# Design review: a nanobody against a bacterial winged helix-turn-helix regulator

The starting design is a 124-residue nanobody that sits on a largely helical surface of its target, a bacterial winged helix-turn-helix transcriptional regulator. All structures and binding outcomes here are computed predictions, not measurements.

Target sequence: MSPAIHLPASAGAASGAASRPQGCTNFKLRQLMRRIAQHYDNEVGKTGLKGTQYSLLSYVARLGPISPGELARAMTIDASTLTRNLNPLISAGYVKRGGGAAGRSSLVSVTDAGRQKRQEAQRHWKIAQKGINAILGVKRVMALHALIDDSLGLLSPVEGEGDE

Starting design: QVQLVETGGGLVQPGGSLRLSCTASGFNFNNFFMNWVRQAPGKGLEWLSLIFPGTDITSYADSVKGRFTISRDNAKNTLYLQMNSLQPDDTAVYFCARASHDYFVFDIEEIDHWGQGTQVTVSS

Predicted complex (target, then binder):
């Protein structure tokens, strides 16, 4: 007769005050992340930009004039993805190619219209931040940030034992 | 506990040079955009420079471009600002600052941790 490995009946019948975490931490974090990101995307989307377009436009505004290769490296994305993402912004008149034949044939930079659009999108992004604070409450948001910072500190990569 | 501690400030004559250091602890320094910001007497905060995590890409305010150089040593968790050709209007408290984000670091509101600052005085 094999004893089955089974949970004690009392473990499932304990009060609702569990003494250990229940559920998958990774899954809970991914769900929260998606829900918060949706809130930001809904607000920024009122400008006609996707969140990724606002991000790309912000990089061009800060770093331009810049080559697409250097920009892709800065954003940690491949060059073909960057080129596809730049084209709608160029077509909309927010980003321009410059440089000409004198040695920089494809530098990208923000236009005046692009600068204005980025500023508009940034105002909406700040509205989204304030909206999260209002929904969750500032005290809860501050506690969440503290837990995230503390957790990232504890989960820091372990250095090798100095055999480098 | 995130900490940023600036050192290297002091008194220097016009035309002189200083190198500021900022030692970071309590977070994975390698993964963050790091910034230098200054505040001159009686003025607001002025963003000066940033350096990307994991690359040698940097950006500078026009007021310091060509004179200041930001760099980092990830093995020592240290951020640097080399300041050359200093002038009296560079007199300020200089702050090391960590951005809270992975894709824009252009606004003071995006900075989530600040050092206490180090005084730089350019005077004869």
């Amino acid at each position: 007769m094999s004893p089955a490995i089974h949970l004690p009946a009392s473990a499932g019948a304990a009060s609702g005050a569990a003494s250990r975490p229940q559920g998958c931490t990774n899954f809970k974090l991914r769900q929260l992340m998606r829900r918060i990101a949706q809130h930001y995307d809904n607000e920024v989307g009122k400008t006609g930009l996707k969140g990724t377009q606002y991000s790309l436009l912000s990089y061009v505004a800060r770093l331009g004039p810049i080559s697409p290769g250097e920009l892709a490296r800065a954003m940690t994305i491949d060059a073909s993805t960057l080129t596809r993402n730049l084209n709608p912004l160029i077509s909309a008149g927010y980003v321009k190619r410059g440089g000409g034949a004198a040695g920089r044939s494809s530098l990208v930079s923000v236009t005046d219209a692009g600068r204005q659009k980025r500023q508009e999108a940034q105002r909406h992004w700040k509205i989204a931040q304030k909206g999260i604070n209002a929904i969750l409450g500032v005290k809860r948001v501050m506690a969440l940030h503290a837990l995230i910072d503390d957790s990232l500190g504890l989960l820091s990569p372990v250095e090798g034992e100095g055999d480098e | 506990q995130v900490q940023l501690v600036e050192t290297g400030g002091g008194l220097v004559q016009p035309g002189g040079s200083l190198r500021l250091s900022c030692t970071a602890s309590g977070f994975n320094f390698n993964n963050f955009f790091m910034n230098w910001v200054r505040q001159a007497p009686g003025k607001g905060l002025e963003w000066l420079s940033l350096i990307f995590p994991g690359t040698d890409i940097t950006s500078y305010a026009d007021s310091v471009k060509g004179r200041f150089t930001i760099s980092r040593d990830n093995a020592k968790n240290t951020l640097y600002l080399q300041m050359n050709s200093l002038q009296p209007d560079d007199t300020a408290v200089y702050f090391c600052a960590r951005a809270s984000h992975d894709y824009f670091v252009f606004d003071i509101e995006e900075i989530d941790h600040w050092g206490q600052g180090t005084q730089v005085t350019v005077s004869s």

Residues are numbered sequentially along each chain, not by an antibody scheme. In CDR2, Phe52 and Ile57 cover the target's Tyr59, Leu63, Arg73 and Ala74, Asp56 forms a salt bridge with Arg73, and Ser59 rests against Arg62. In CDR3, Tyr103, Phe104 and Phe106 spread over target residues including Ser55, Arg62 and Trp125, while Arg98 and Glu109 pair with the target's Asp149 and Lys126.

## 1. Ile57→Val/Asp107→Pro

Ile57→Val/Asp107→Pro is expected to be a weaker binder than the start. The shorter Val57 trades the target's Arg73 for Leu63. Pro107 touches target Gln122 without the aspartate's hydrogen bond, and binder Phe106 loses its backbone bond to target Arg62. Any of these losses may contribute.

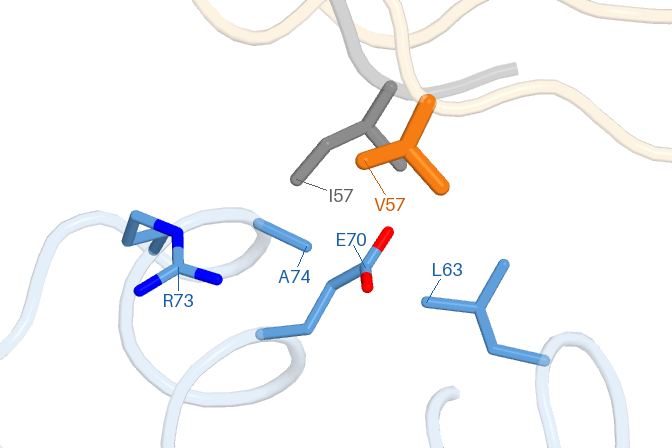
Ile57→Val, with the old side chain gray, the new one orange, and target Leu63, Glu70, Arg73 and Ala74 blue. Dashes in these pictures mark polar contacts in a single prediction; the text goes by what most predictions agree on, which may be fewer bonds.

## 2. Asp56→Tyr/Ser59→Tyr

By the model, Asp56→Tyr/Ser59→Tyr is far less likely to bind than the start. The mutant cannot be placed reliably, so its contacts are unknown. Plausibly, it suffers from losing the charge that pairs with target Arg73, or from crowding target Arg62 with a ring.

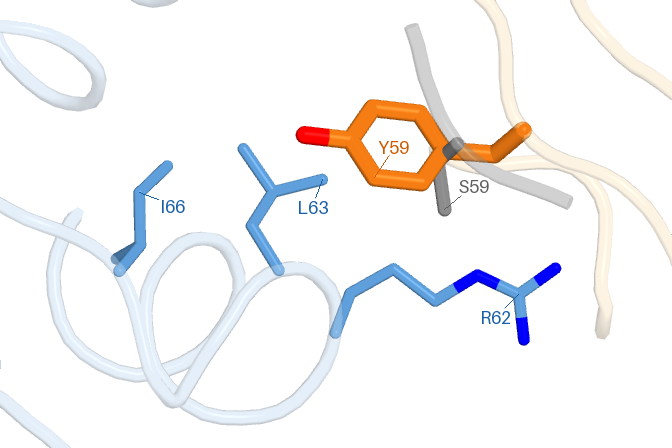
Ser59→Tyr beside target Arg62, Leu63 and Ile66.

## 3. Phe52→Val

Phe52→Val is far superior to the start by the score and becomes the running best. Valine keeps the target's Leu63 and Ala74 but gives up Tyr59. The nanobody shifts, bringing its Phe33 onto that tyrosine and its His113 into a hydrogen bond with target Asp149, while its Phe104 leaves target Tyr54. A compact hydrophobic side chain here probably lets the surrounding loops settle better.

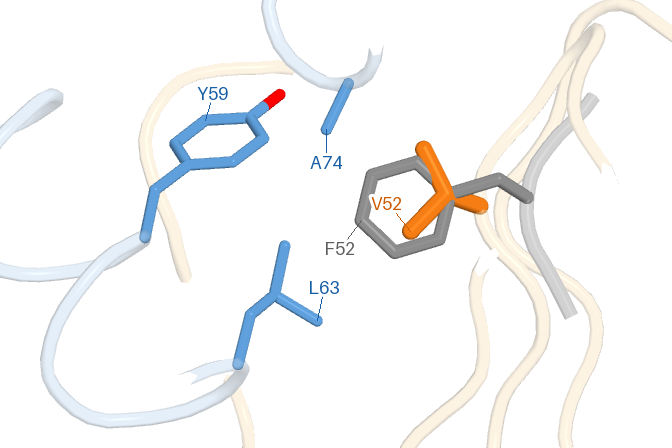
Phe52→Val with target Tyr59, Leu63 and Ala74.

## 4. Val52→Leu/Phe106→Asp

Val52→Leu/Phe106→Asp scores as inferior to the running best. Leu52 meets the same target residues as valine. In CDR3, Phe106 lies against target Arg62, whereas Asp106 only grazes Arg62, Arg118 and Gln122. Losing that packing without gaining a salt bridge may be the cost, though leucine's extra bulk could also matter.

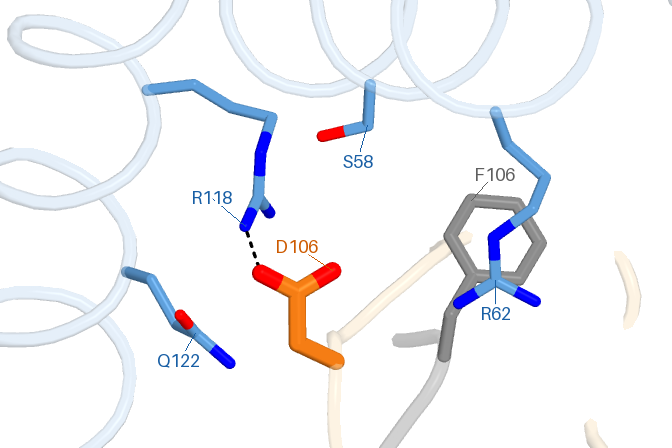
Phe106→Asp among target Ser58, Arg62, Arg118 and Gln122.

## 5. Ser59→Ile/Glu109→Lys

A much weaker binder is expected from Ser59→Ile/Glu109→Lys. In the running best, Ser59 hydrogen-bonds to the backbone of target Arg62; isoleucine has no hydroxyl and leans on Leu63 instead. Reversing the charge at binder position 109 removes the salt bridge to target Lys126. The nanobody moves, and its Arg98 and Asp107 lose their salt bridges too, suggesting broad damage to the polar contacts.

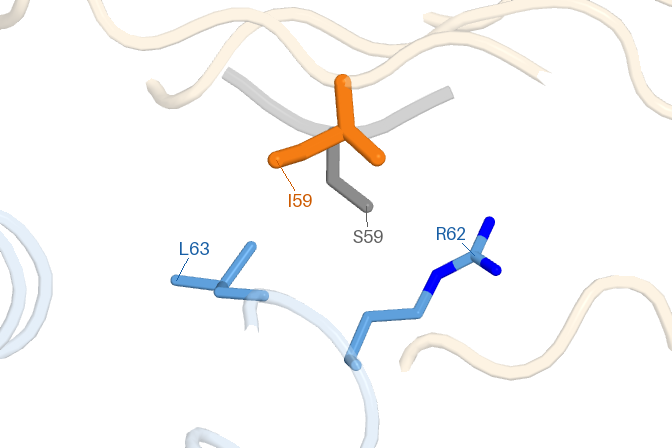
Ser59→Ile next to target Arg62 and Leu63.

## 6. Phe104→Gly/Asp107→Pro

Phe104→Gly/Asp107→Pro is about as likely to bind as the running best, by the model, and is not kept. Phe104 only brushes the target in this pose, so its ring may be dispensable. Pro107 gives up a hydrogen bond to target Gln122 and a salt bridge to Lys126; the contacts do not explain why this is tolerated.

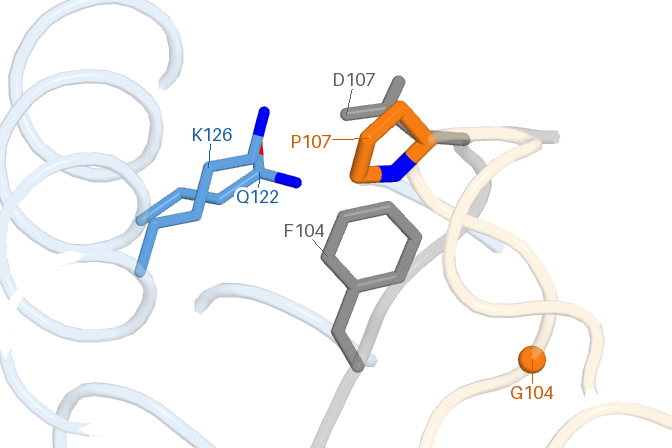
Phe104→Gly/Asp107→Pro near target Gln122 and Lys126, with the old binder laid onto the new pose.

## 7. Leu50→Phe/Ser59→Lys

By the score, Leu50→Phe/Ser59→Lys is far inferior. Phe50 adds target Leu63 to leucine's contact with Arg62, but Lys59 loses serine's hydrogen bond and hardly engages the target. The nanobody shifts, and its His113 parts from target Asp149. A long, positive side chain probably fits poorly beside the target's arginine, although the larger Phe50 may share the blame.

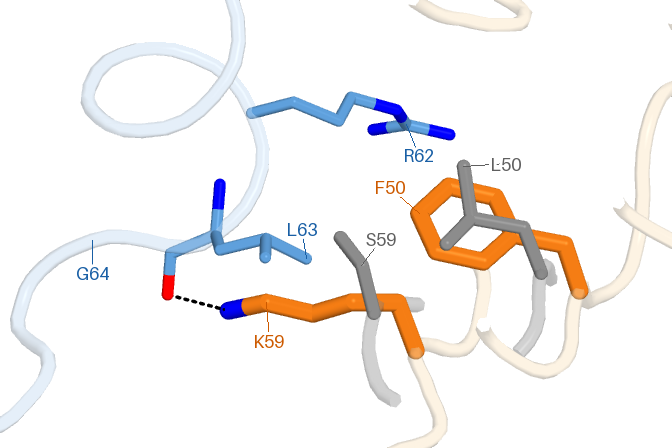
Leu50→Phe/Ser59→Lys with target Arg62, Leu63 and Gly64.

## 8. Ile57→Leu/Tyr103→Phe

The model makes Ile57→Leu/Tyr103→Phe less likely to bind. Ile57 sits against target Leu63, Arg73 and Ala74, and Tyr103 against target Tyr54 and Ser55, but both replacements make only glancing contacts. Moving a branch point and removing a hydroxyl appear, together, to loosen both loops.

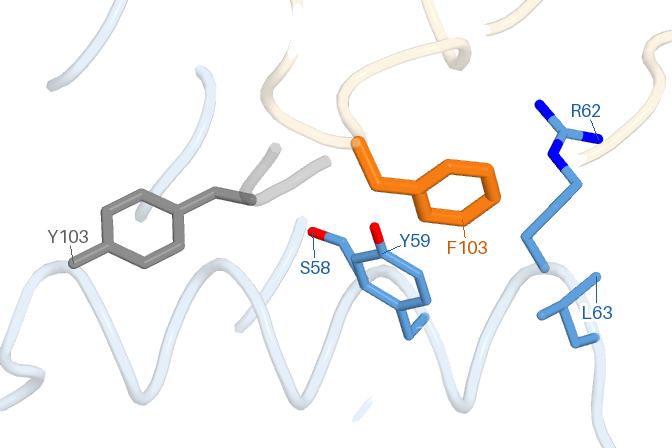
Tyr103→Phe near target Ser58, Tyr59, Arg62 and Leu63, with the old binder overlaid on the new pose.

## 9. Asp102→Ile/Phe106→Asn

Asp102→Ile/Phe106→Asn is expected to be a stronger binder, and both replacements carry forward. Where Asp102 scarcely reaches the target, Ile102 packs against its Tyr59 and Arg62 and makes a backbone hydrogen bond to Arg118. Asn106 gives up phenylalanine's contact with target Arg62.

The pose changes: binder Tyr103 gains backbone bonds to target Tyr54 and Arg118, binder Asn28 bonds to target Ser156, and binder Trp47 and Leu50 leave Arg62. A hydrophobic anchor at 102 plausibly reseats CDR3, but removing the ring at 106 may help as well.

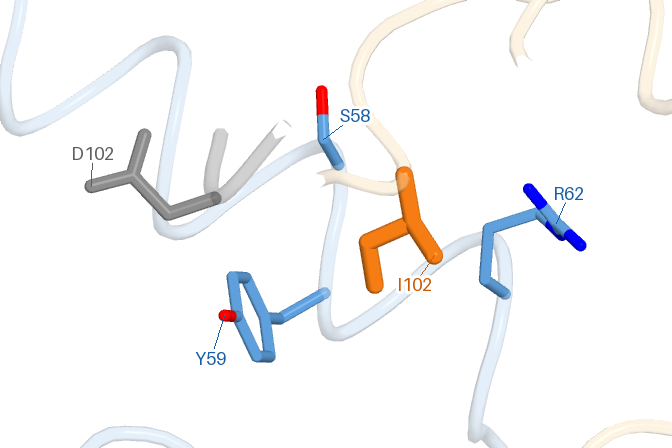
Asp102→Ile with target Ser58, Tyr59 and Arg62, the old binder superimposed on the new pose.

## 10. Ile57→Trp/Asp107→Gln

Ile57→Trp/Asp107→Gln is about level with the new running best by the score and is not adopted. Trp57 exchanges target Arg73 and Ala74 for Leu63 and Ile66, and hydrogen-bonds to the Leu63 backbone. Gln107 stays against target Arg62 but lacks the salt bridge that aspartate now makes there. Gains and losses may cancel.

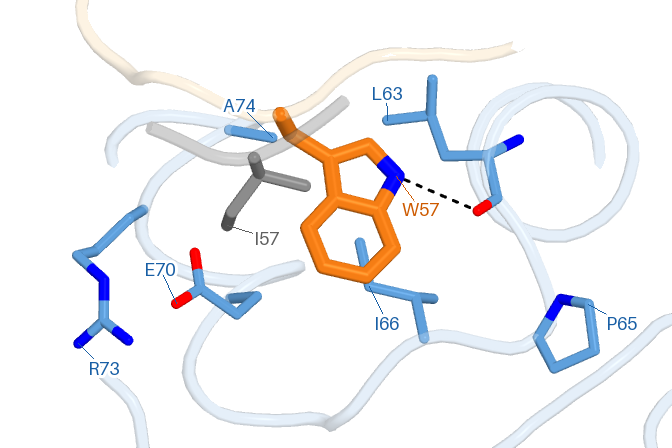
Ile57→Trp among target Leu63, Pro65, Ile66, Glu70, Arg73 and Ala74.

## 11. Leu50→Trp/Ile57→Lys

With Leu50→Trp/Ile57→Lys, the nanobody is expected to be a weaker binder. Trp50 packs on target Leu63, which leucine only skims, but Lys57 leaves target Glu70, Arg73 and Ala74 for Ile66. The pose shifts, and binder Ser59 and Asn28 lose their hydrogen bonds. New backbone bonds elsewhere apparently do not compensate.

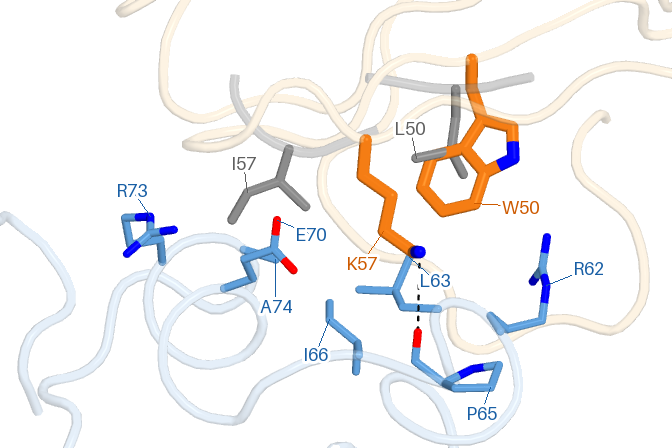
Leu50→Trp/Ile57→Lys with target residues including Leu63, Ile66, Glu70 and Arg73.

## 12. Ile57→Pro/Phe104→Gln

Ile57→Pro/Phe104→Gln is inferior by the score. Phe104 now lies across target Gln122, Trp125 and Lys126; glutamine retains only Trp125, plus the backbone bond to Arg118. Pro57 loses target Glu70 and Arg73, and binder Tyr103 loses its bond to target Arg118. Thinner packing in either loop could be responsible.

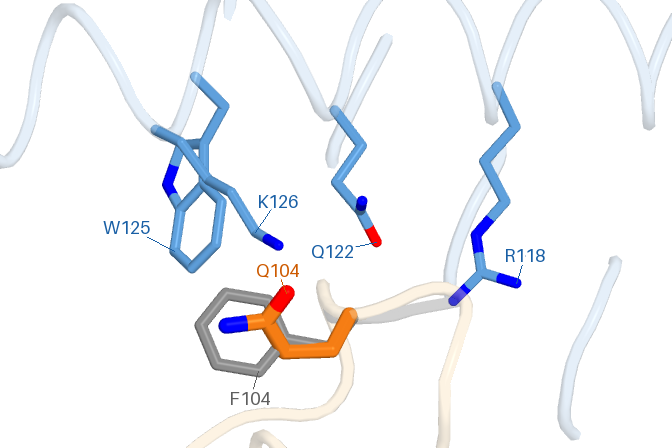
Phe104→Gln facing target Arg118, Gln122, Trp125 and Lys126.

## 13. Phe29→Val/Asp107→Pro

Phe29→Val/Asp107→Pro is more likely to bind, by the model, and becomes the running best. Position 29, in CDR1, has no stable target contact before or after. Pro107 stays on target Arg62 without the salt bridge. Binder Glu109 gains a hydrogen bond to target Gln122, while binder Asn28 loses its bond to Ser156. These contacts do not clearly explain the gain; either replacement may act through loop shape.

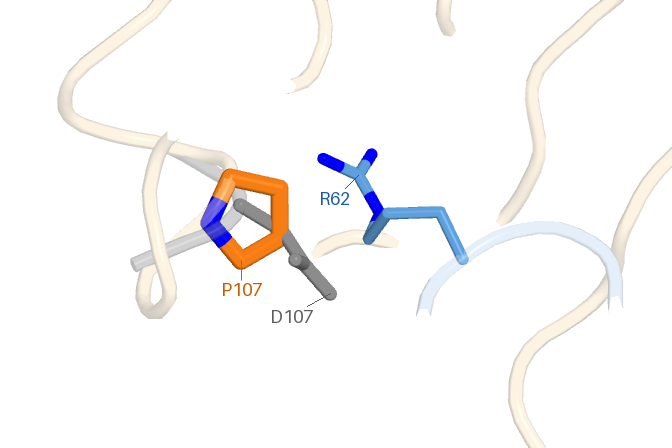
Asp107→Pro against target Arg62.

## 14. Tyr103→Leu/Phe104→Met

Tyr103→Leu/Phe104→Met is expected to bind about equally well, so the running best stands. Leu103 reproduces tyrosine's contacts with target Tyr54, Ser55 and Trp125. Met104 keeps target Gln122 and Trp125, though not Lys126, and both positions retain their backbone hydrogen bonds. Hydrophobic bulk seems sufficient here, even without aromatic rings.

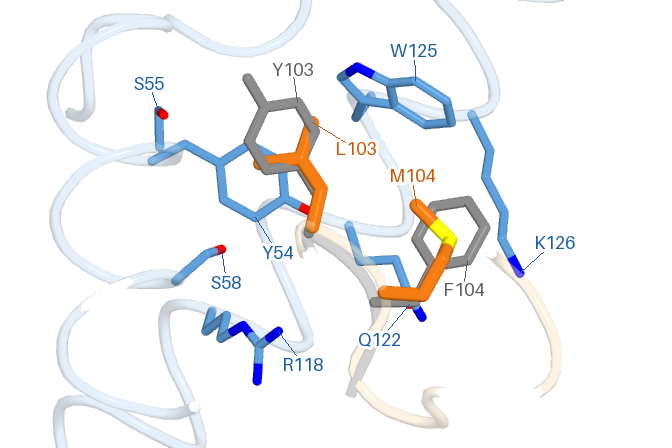
Tyr103→Leu/Phe104→Met with target residues including Tyr54, Arg118, Gln122 and Trp125.

## 15. Val52→Glu

Val52→Glu leaves the nanobody less likely to bind, by the model. Glutamate keeps target Ala74 but loses Leu63, and its charge probably suits this nonpolar patch poorly. Contacts regained by binder Asn28, Leu50 and Ile57 do not make up the difference.

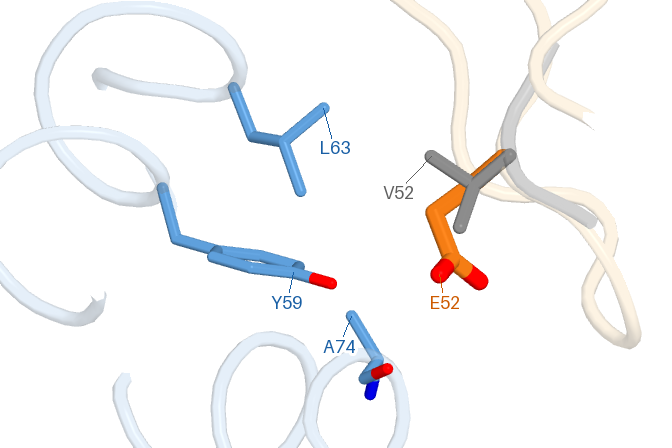
Val52→Glu beside target Tyr59, Leu63 and Ala74.

## The final design and what the target favors

The best design overall is mutant 13, which carries Phe29→Val/Phe52→Val/Asp102→Ile/Phe106→Asn/Asp107→Pro. It is far superior to the start by the score, and its interface is predicted with confidence.

Final design: QVQLVETGGGLVQPGGSLRLSCTASGFNVNNFFMNWVRQAPGKGLEWLSLIVPGTDITSYADSVKGRFTISRDNAKNTLYLQMNSLQPDDTAVYFCARASHIYFVNPIEEIDHWGQGTQVTVSS

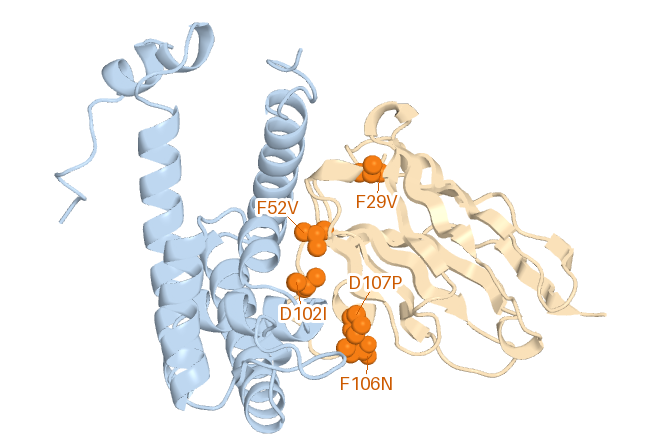
The final complex, with the target pale blue, the binder pale orange, and side chains that differ from the start as orange spheres.

In CDR2, the predictions favor a compact hydrophobic residue at 52, against target Leu63 and Ala74. This is the firmest lesson, since single replacements place valine above both phenylalanine and glutamate. Paired replacements suggest keeping Ser59 small and able to bond to the target's Arg62 backbone, Asp56 opposite target Arg73, and isoleucine at 57, where only the tryptophan mutant holds level.

In CDR3, they favor hydrophobic side chains at 102 to 104, covering target Tyr54, Tyr59 and Trp125 while the loop's backbone bonds to Arg118. Binder Glu109 and Glu110 supply negative charge opposite target Lys126 and Arg62. Pro107 depends on context, appearing in inferior, level and superior mutants.

The predictions argue against a ring or negative charge at binder position 52. With less certainty, because the replacements come in pairs, they also argue against larger residues at 59, aromatic bulk at 50, a polar side chain at 104 in the final pose, and positive charge at 109.